Scientist: The target is general transcription and DNA repair factor IIH subunit TFB5: MVNVLKGVLVECDPTVKQYLLHLDETNALGQKFVIEDLDDQHVFVTAEIKDTLMKKIDAMMEQLSYSSSDKQETK

The starting minibinder is: SEEEIRELRRALERVLAGGERDEDIYYMINAIYGDPYDEEKRLRVFVFMRPATHDMLIKIIKGGRVSVRTYRARSKEEMIRIGMRTFRAALN

Colleague: Every structure and outcome here is predicted, and none rests on a binding measurement.

Scientist: The first design carries F46I and F48Y. Both binder phenylalanines lie against target E36, and F48 also meets target L38 and F44. What happens?

Colleague: Predicted binding is about the same, so the start remains the current lead. Y48 keeps the same partners, I46 loses steady contact, and binder I29 gains target V4. Position 48 seems to tolerate a similar ring.

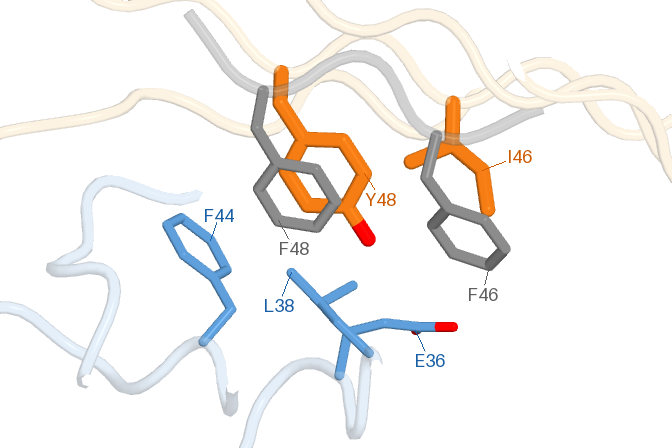
F48Y and F46I near target E36, L38 and F44, with old side chains gray, new ones orange and target residues blue. These views use one predicted model apiece and draw its polar contacts as dashes; the text counts only contacts that most of the models share.

Scientist: What about Y26W and A31Y, in the binder's first strand? Y26 has a backbone hydrogen bond to target G7 and touches target L9 and F44, while A31 grazes target M1 and V2.

Colleague: The pair is predicted to stabilize the complex and becomes the current lead. W26 keeps target G7 and L9, though not F44, and Y31 rests on target V2. Either larger side chain might bury more nonpolar surface.

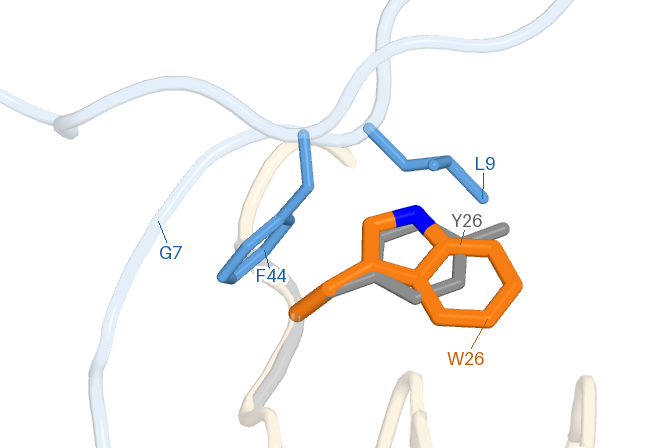
Y26W beside target G7, L9 and F44.

Scientist: Next come I29V and F46M, where I29 contacts target V4 and F46 contacts target E36.

Colleague: Predicted binding is stronger, and both carry forward. Each keeps its partner, while binder L8 and V15 gain target V2 and V4, respectively, and binder N30 adds a hydrogen bond to target N3. The smaller valine may let the binder's helix and strand settle closer, though the flexible methionine could also contribute.

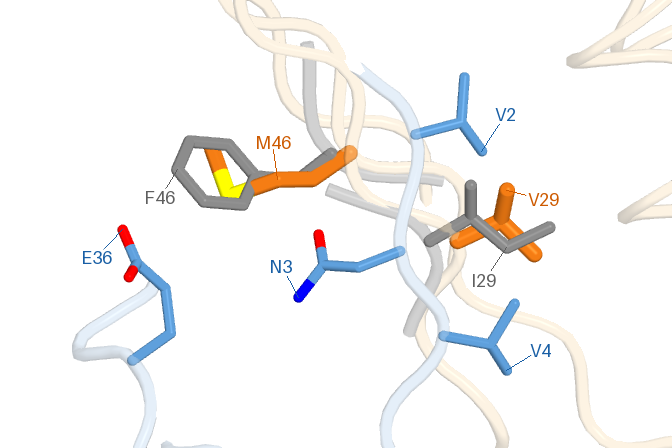
I29V and F46M with target V2, N3, V4 and E36.

Scientist: And E4L with Y31A? E4, in the binder's first helix, has no stable partner, and Y31 sits on target V2.

Colleague: Together they are predicted to stabilize the complex, making this the current lead. L4 reaches target M1, while A31 only brushes the target and binder L8 loses target V2. Leucine plausibly suits the greasy methionine better than glutamate does, and the tyrosine appears dispensable.

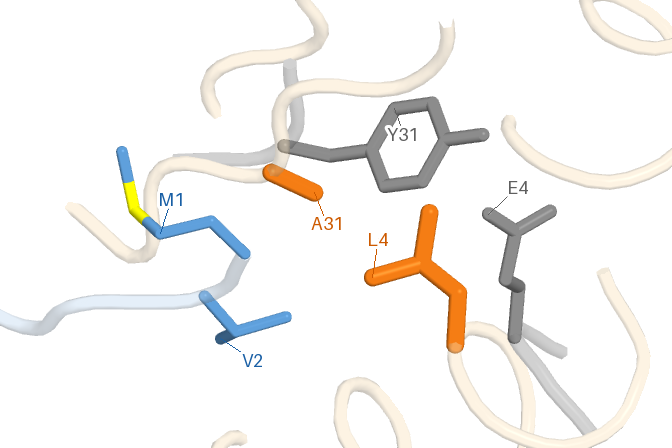
Y31A and E4L near target M1 and V2.

Scientist: How do E20N and Y27Q fare? Binder E20 skims target K6, and Y27 lies against that same lysine.

Colleague: Predicted binding is weaker, so neither is kept. Q27 still meets the lysine, but N20 has no lasting contact. Binder M28 loses target I35, while binder L57 gains target H42. A flat ring may support the lysine's hydrocarbon stem better than glutamine can.

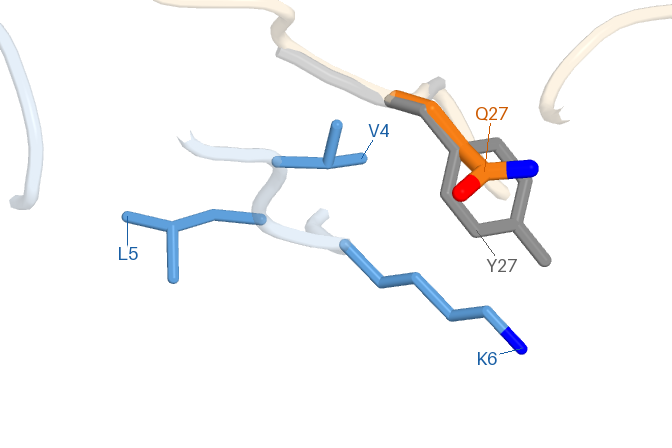
Y27Q alongside target V4, L5 and K6.

Scientist: Then A11L and W26F. Binder A11 is just within reach of target V2 and V4, and W26 engages target G7 and L9.

Colleague: This design is predicted to destabilize the complex and is dropped. F26 keeps both partners and adds target F44. L11 meets target V4 and binder L8 gains target V2, but binder L4, E7 and V15 lose their packing. The bulkier residue at 11 may push that helix out of position.

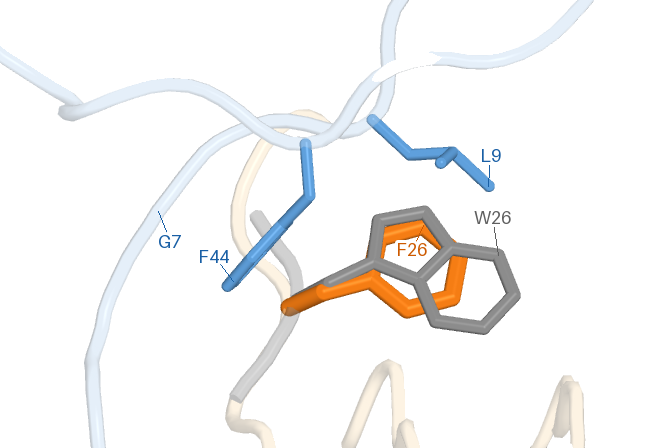
W26F with target G7, L9 and F44.

Scientist: What of M28W and V29Y? Binder M28 pairs its backbone with target L5 and nestles among target L5, I35 and F44. V29 touches target V4.

Colleague: Predicted binding is far weaker, and the current lead stands. No reliable bound arrangement emerges, so there are no new contacts to interpret. One or both large rings probably crowd the strand pairing.

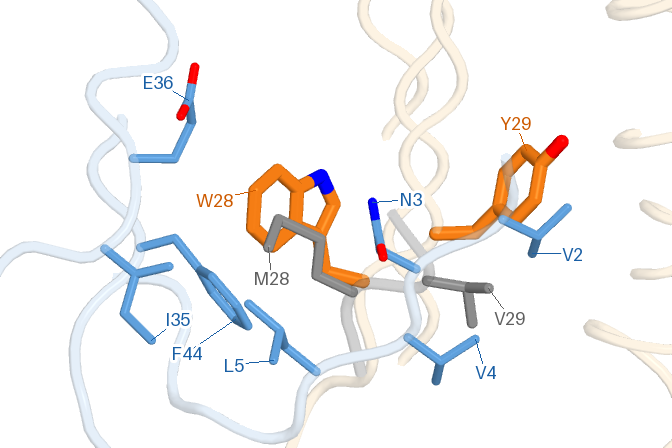
M28W and V29Y with target residues including V4, L5, I35 and F44.

Scientist: Now L8F and D24E. Binder L8 hardly reaches target V2, and D24, in a loop, forms a salt bridge with target K50.

Colleague: Predicted binding is essentially unchanged, and neither is adopted. E24 preserves the salt bridge, as its charge would suggest. F8 settles on target V2 while binder L4 loses target M1, perhaps an even trade.

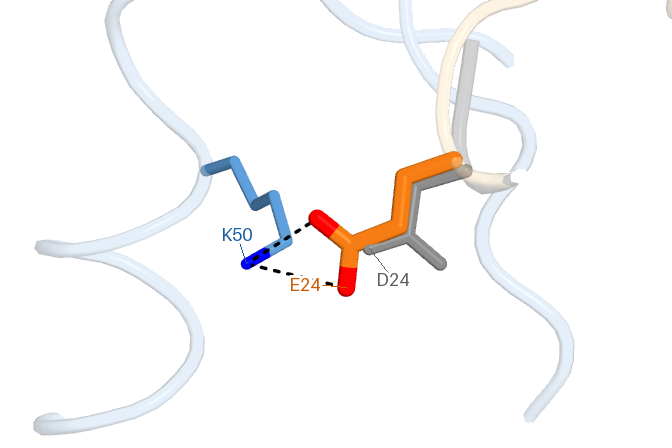
D24E next to target K50.

Scientist: What follows from V29L and R44Y? Binder V29 rests on target V4, and R44 makes a salt bridge with target E36.

Colleague: They are predicted to destabilize the complex, so the current lead stays. L29 retains its partner, but Y44 has none. Binder E7 and L8 gain contacts, yet hydrogen bonds from binder N30 to target N3 and binder I32 to target M1 disappear. Leucine may disturb the strand pairing, and losing the charge pair could also matter.

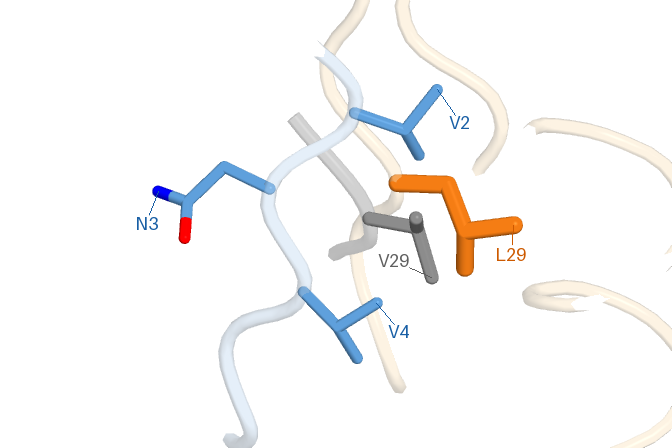
V29L beside target V2, N3 and V4.

Scientist: D24S and I25V share a binder loop, where D24 pairs with target K50 and I25 leans on target K6. What is their effect?

Colleague: There is little difference in predicted binding, and they are not kept. S24 hydrogen-bonds to target K50, and V25 still touches target K6. A neutral polar group can apparently stand in for the salt bridge.

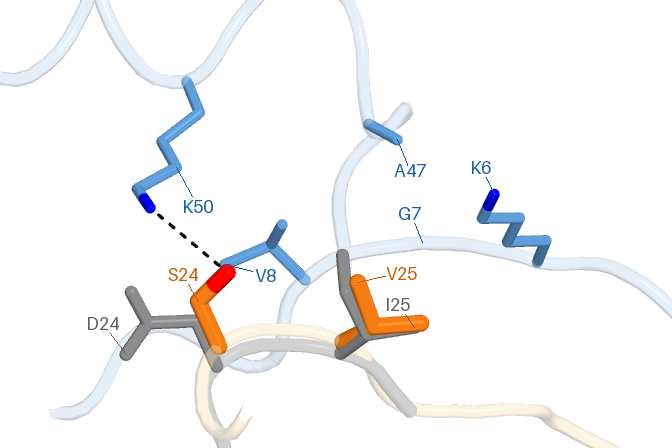
D24S and I25V near target K6, V8, A47 and K50.

Scientist: Consider F48K and L57F. Binder F48 covers target E36, L38 and F44, and L57, on the third strand, also meets target L38.

Colleague: The combination is predicted to destabilize the complex greatly and is discarded. K48 keeps only target L38, and F57 has no steady contact. Binder L4 gains target V2, but binder M28 stops packing against target L5, and binder K59 loses its bond to target D37. I suspect the charge replacing a ring on a largely nonpolar patch, though this pair cannot separate the two mutations.

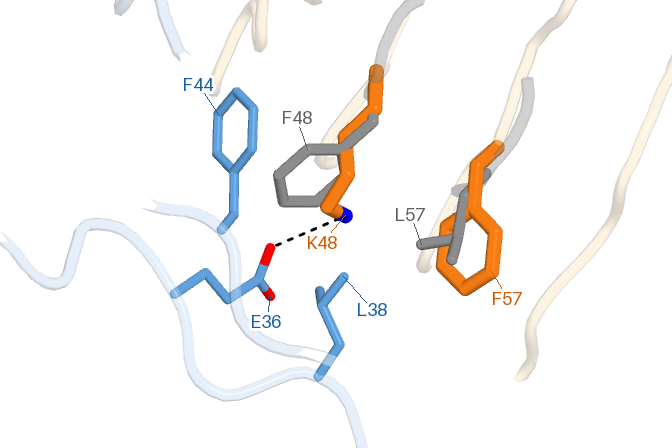
F48K and L57F with target E36, L38 and F44.

Scientist: How about L4F and D22N? Binder L4 contacts target M1, while D22 has no regular partner.

Colleague: Predicted binding holds level, leaving the current lead in place. F4 spans target M1 and V2, and N22 stays uninvolved. Either hydrophobic side chain seems adequate at position 4.

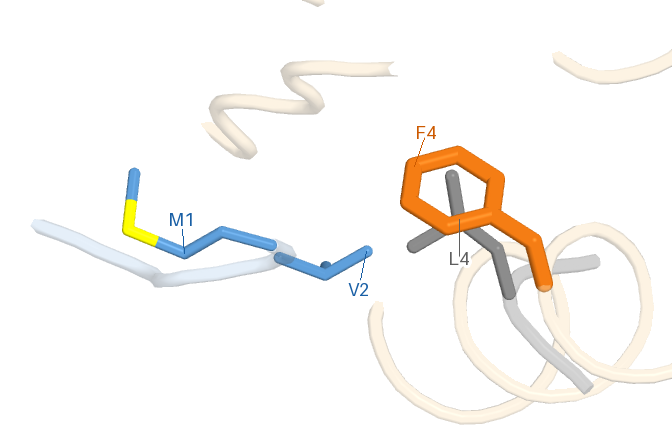
L4F beside target M1 and V2.

Scientist: Next are I25D and F48W. Binder I25 touches target K6, and F48 sits over target E36, L38 and F44.

Colleague: Predicted binding is weaker, and both are set aside. D25 forms a salt bridge with target K6 and W48 keeps the same partners, but neighboring contacts rearrange. Binder M28 loses target I35, and binder K59 loses its salt bridge to target E36. The larger ring may displace those neighbors.

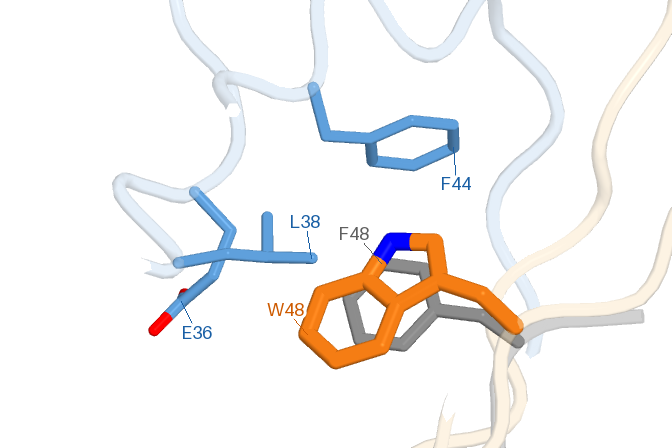
F48W near target E36, L38 and F44.

Scientist: And G18S with N30E? Binder G18 has no steady contact, while N30 hydrogen-bonds to target N3, including backbone to backbone.

Colleague: The complex is predicted to be about as stable, so nothing carries forward. E30 keeps those bonds, S18 finds no partner, and binder V15 loses target V4. Backbone pairing may matter more at 30 than the particular polar side chain.

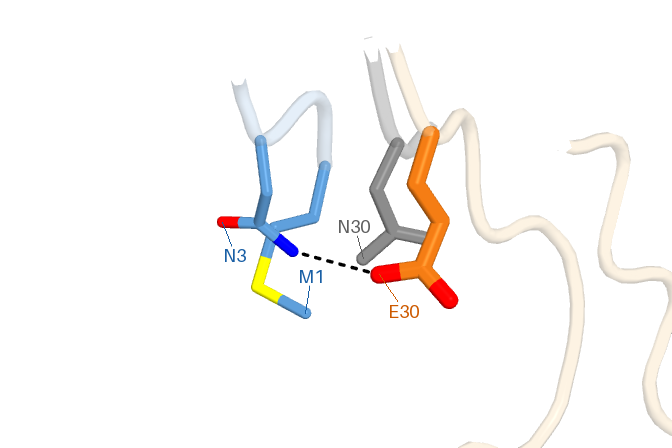
N30E with target M1 and N3.

Scientist: What do Y27F and E77A do? Y27 lies along target K6, and E77, in the binder's second helix, makes no lasting contact.

Colleague: They leave predicted binding much the same, and the current lead is retained. F27 stays on target K6, which gains a salt bridge from binder E20, and A77 has no partner. The tyrosine's hydroxyl looks unnecessary.

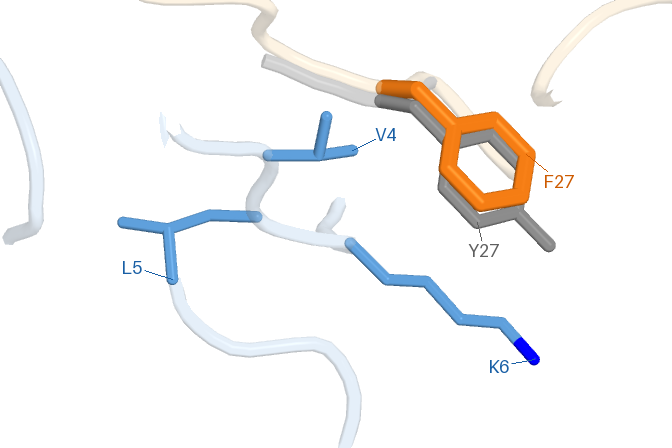
Y27F alongside target V4, L5 and K6.

Scientist: Then R44N and K59T. Both original binder residues form salt bridges with target E36, and K59 also hydrogen-bonds to the backbone of target D37.

Colleague: These mutations are predicted to destabilize the complex and are dropped. N44 loses contact, T59 merely grazes target L38, and binder N30 loses a hydrogen bond to target N3. Short, neutral side chains probably lack the reach and charge this acidic stretch favors.

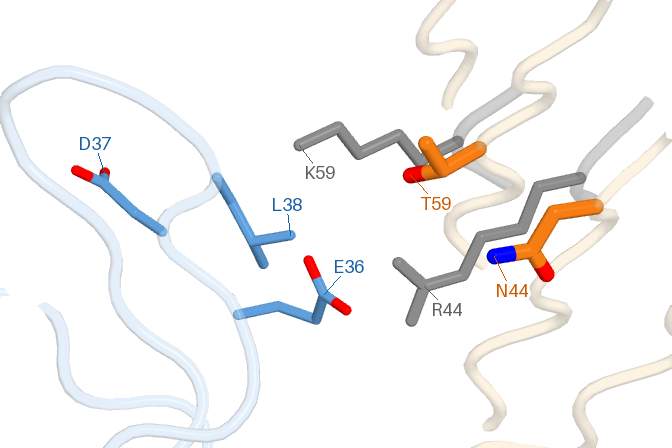
K59T and R44N near target E36, D37 and L38.

Scientist: What about L57F with T86S? Binder L57 touches target L38, and T86 has no stable target contact.

Colleague: Predicted binding is stronger, and this becomes the current lead. F57 spreads across target L9, L38 and H42, while S86 has no partner. The broader packing is a plausible cause, although it is not isolated. The same ring made no steady contact alongside binder K48, so its fit may depend on binder F48.

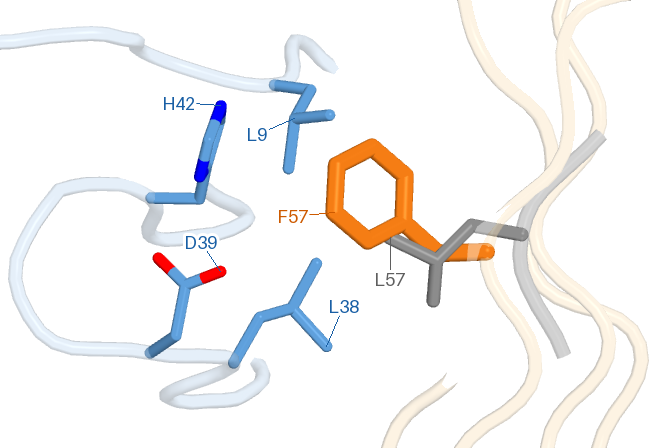
L57F among target L9, L38, D39 and H42.

Scientist: And I25Y with I32W? Binder I25 contacts target K6, and I32 both touches target M1 and pairs with its backbone.

Colleague: Weaker binding is predicted, so neither stays. Y25 adds target V8 and A47, and W32 keeps its contacts. Binder L4 loses target M1 as binder L8 gains target V2. Tryptophan might crowd out L4, but the contacts give no clear explanation.

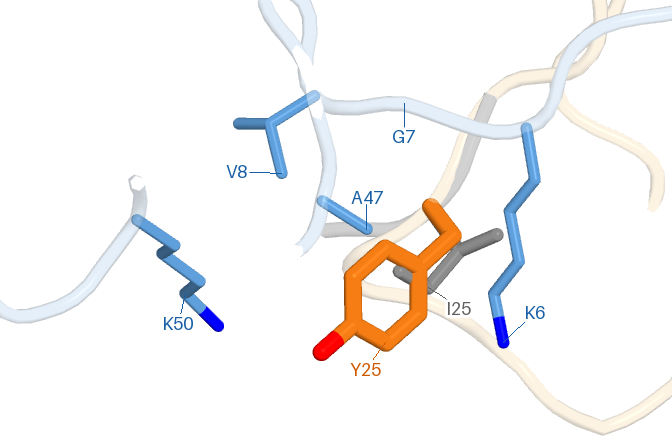
I25Y with target K6, V8, A47 and K50.

Scientist: Which design is best overall?

Colleague: The one carrying E4L, Y26W, I29V, F46M, L57F and T86S. Its predicted binding is far stronger than the start's, and its interface is modelled with confidence: SEELIRELRRALERVLAGGERDEDIWYMVNAIYGDPYDEEKRLRVMVFMRPATHDMFIKIIKGGRVSVRTYRARSKEEMIRIGMRSFRAALN

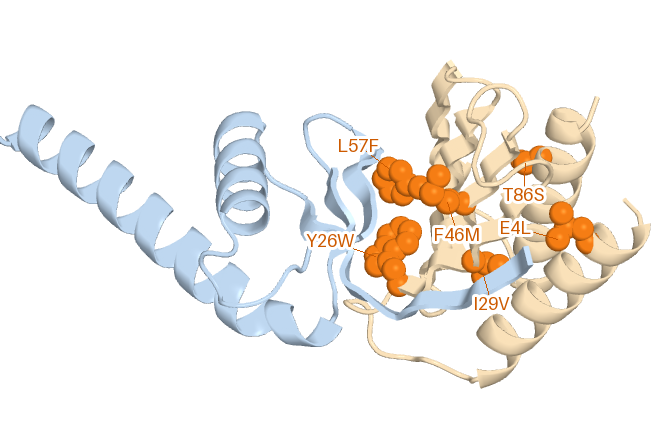
The whole final complex, with the target pale blue, the binder pale orange and side chains that differ from the start as orange spheres.

Scientist: So what does this target want from a binder?

Colleague: The predictions favor a binder strand whose positions 26, 28, 30 and 32 pair with the backbone of target G7, L5, N3 and M1. Side-chain preferences are inferences, since mutations come in pairs. They point to tryptophan at 26, an aromatic ring at 27 against target K6, methionine at 28, a compact valine at 29 and isoleucine at 32.

Around that strand, they favor a hydrophobic binder residue at 4 for target M1, and phenylalanines at 48 and 57 over the patch around target L38. Methionine at 46 and long, positive side chains at 44 and 59 suit target E36, while 24 can be acidic or a small hydrogen-bonding residue facing target K50.

They disfavor extra bulk at binder positions 11, 28, 29 and 32, aspartate or tyrosine at 25, glutamine at 27, lysine or tryptophan at 48, and removing the positive charges beside target E36.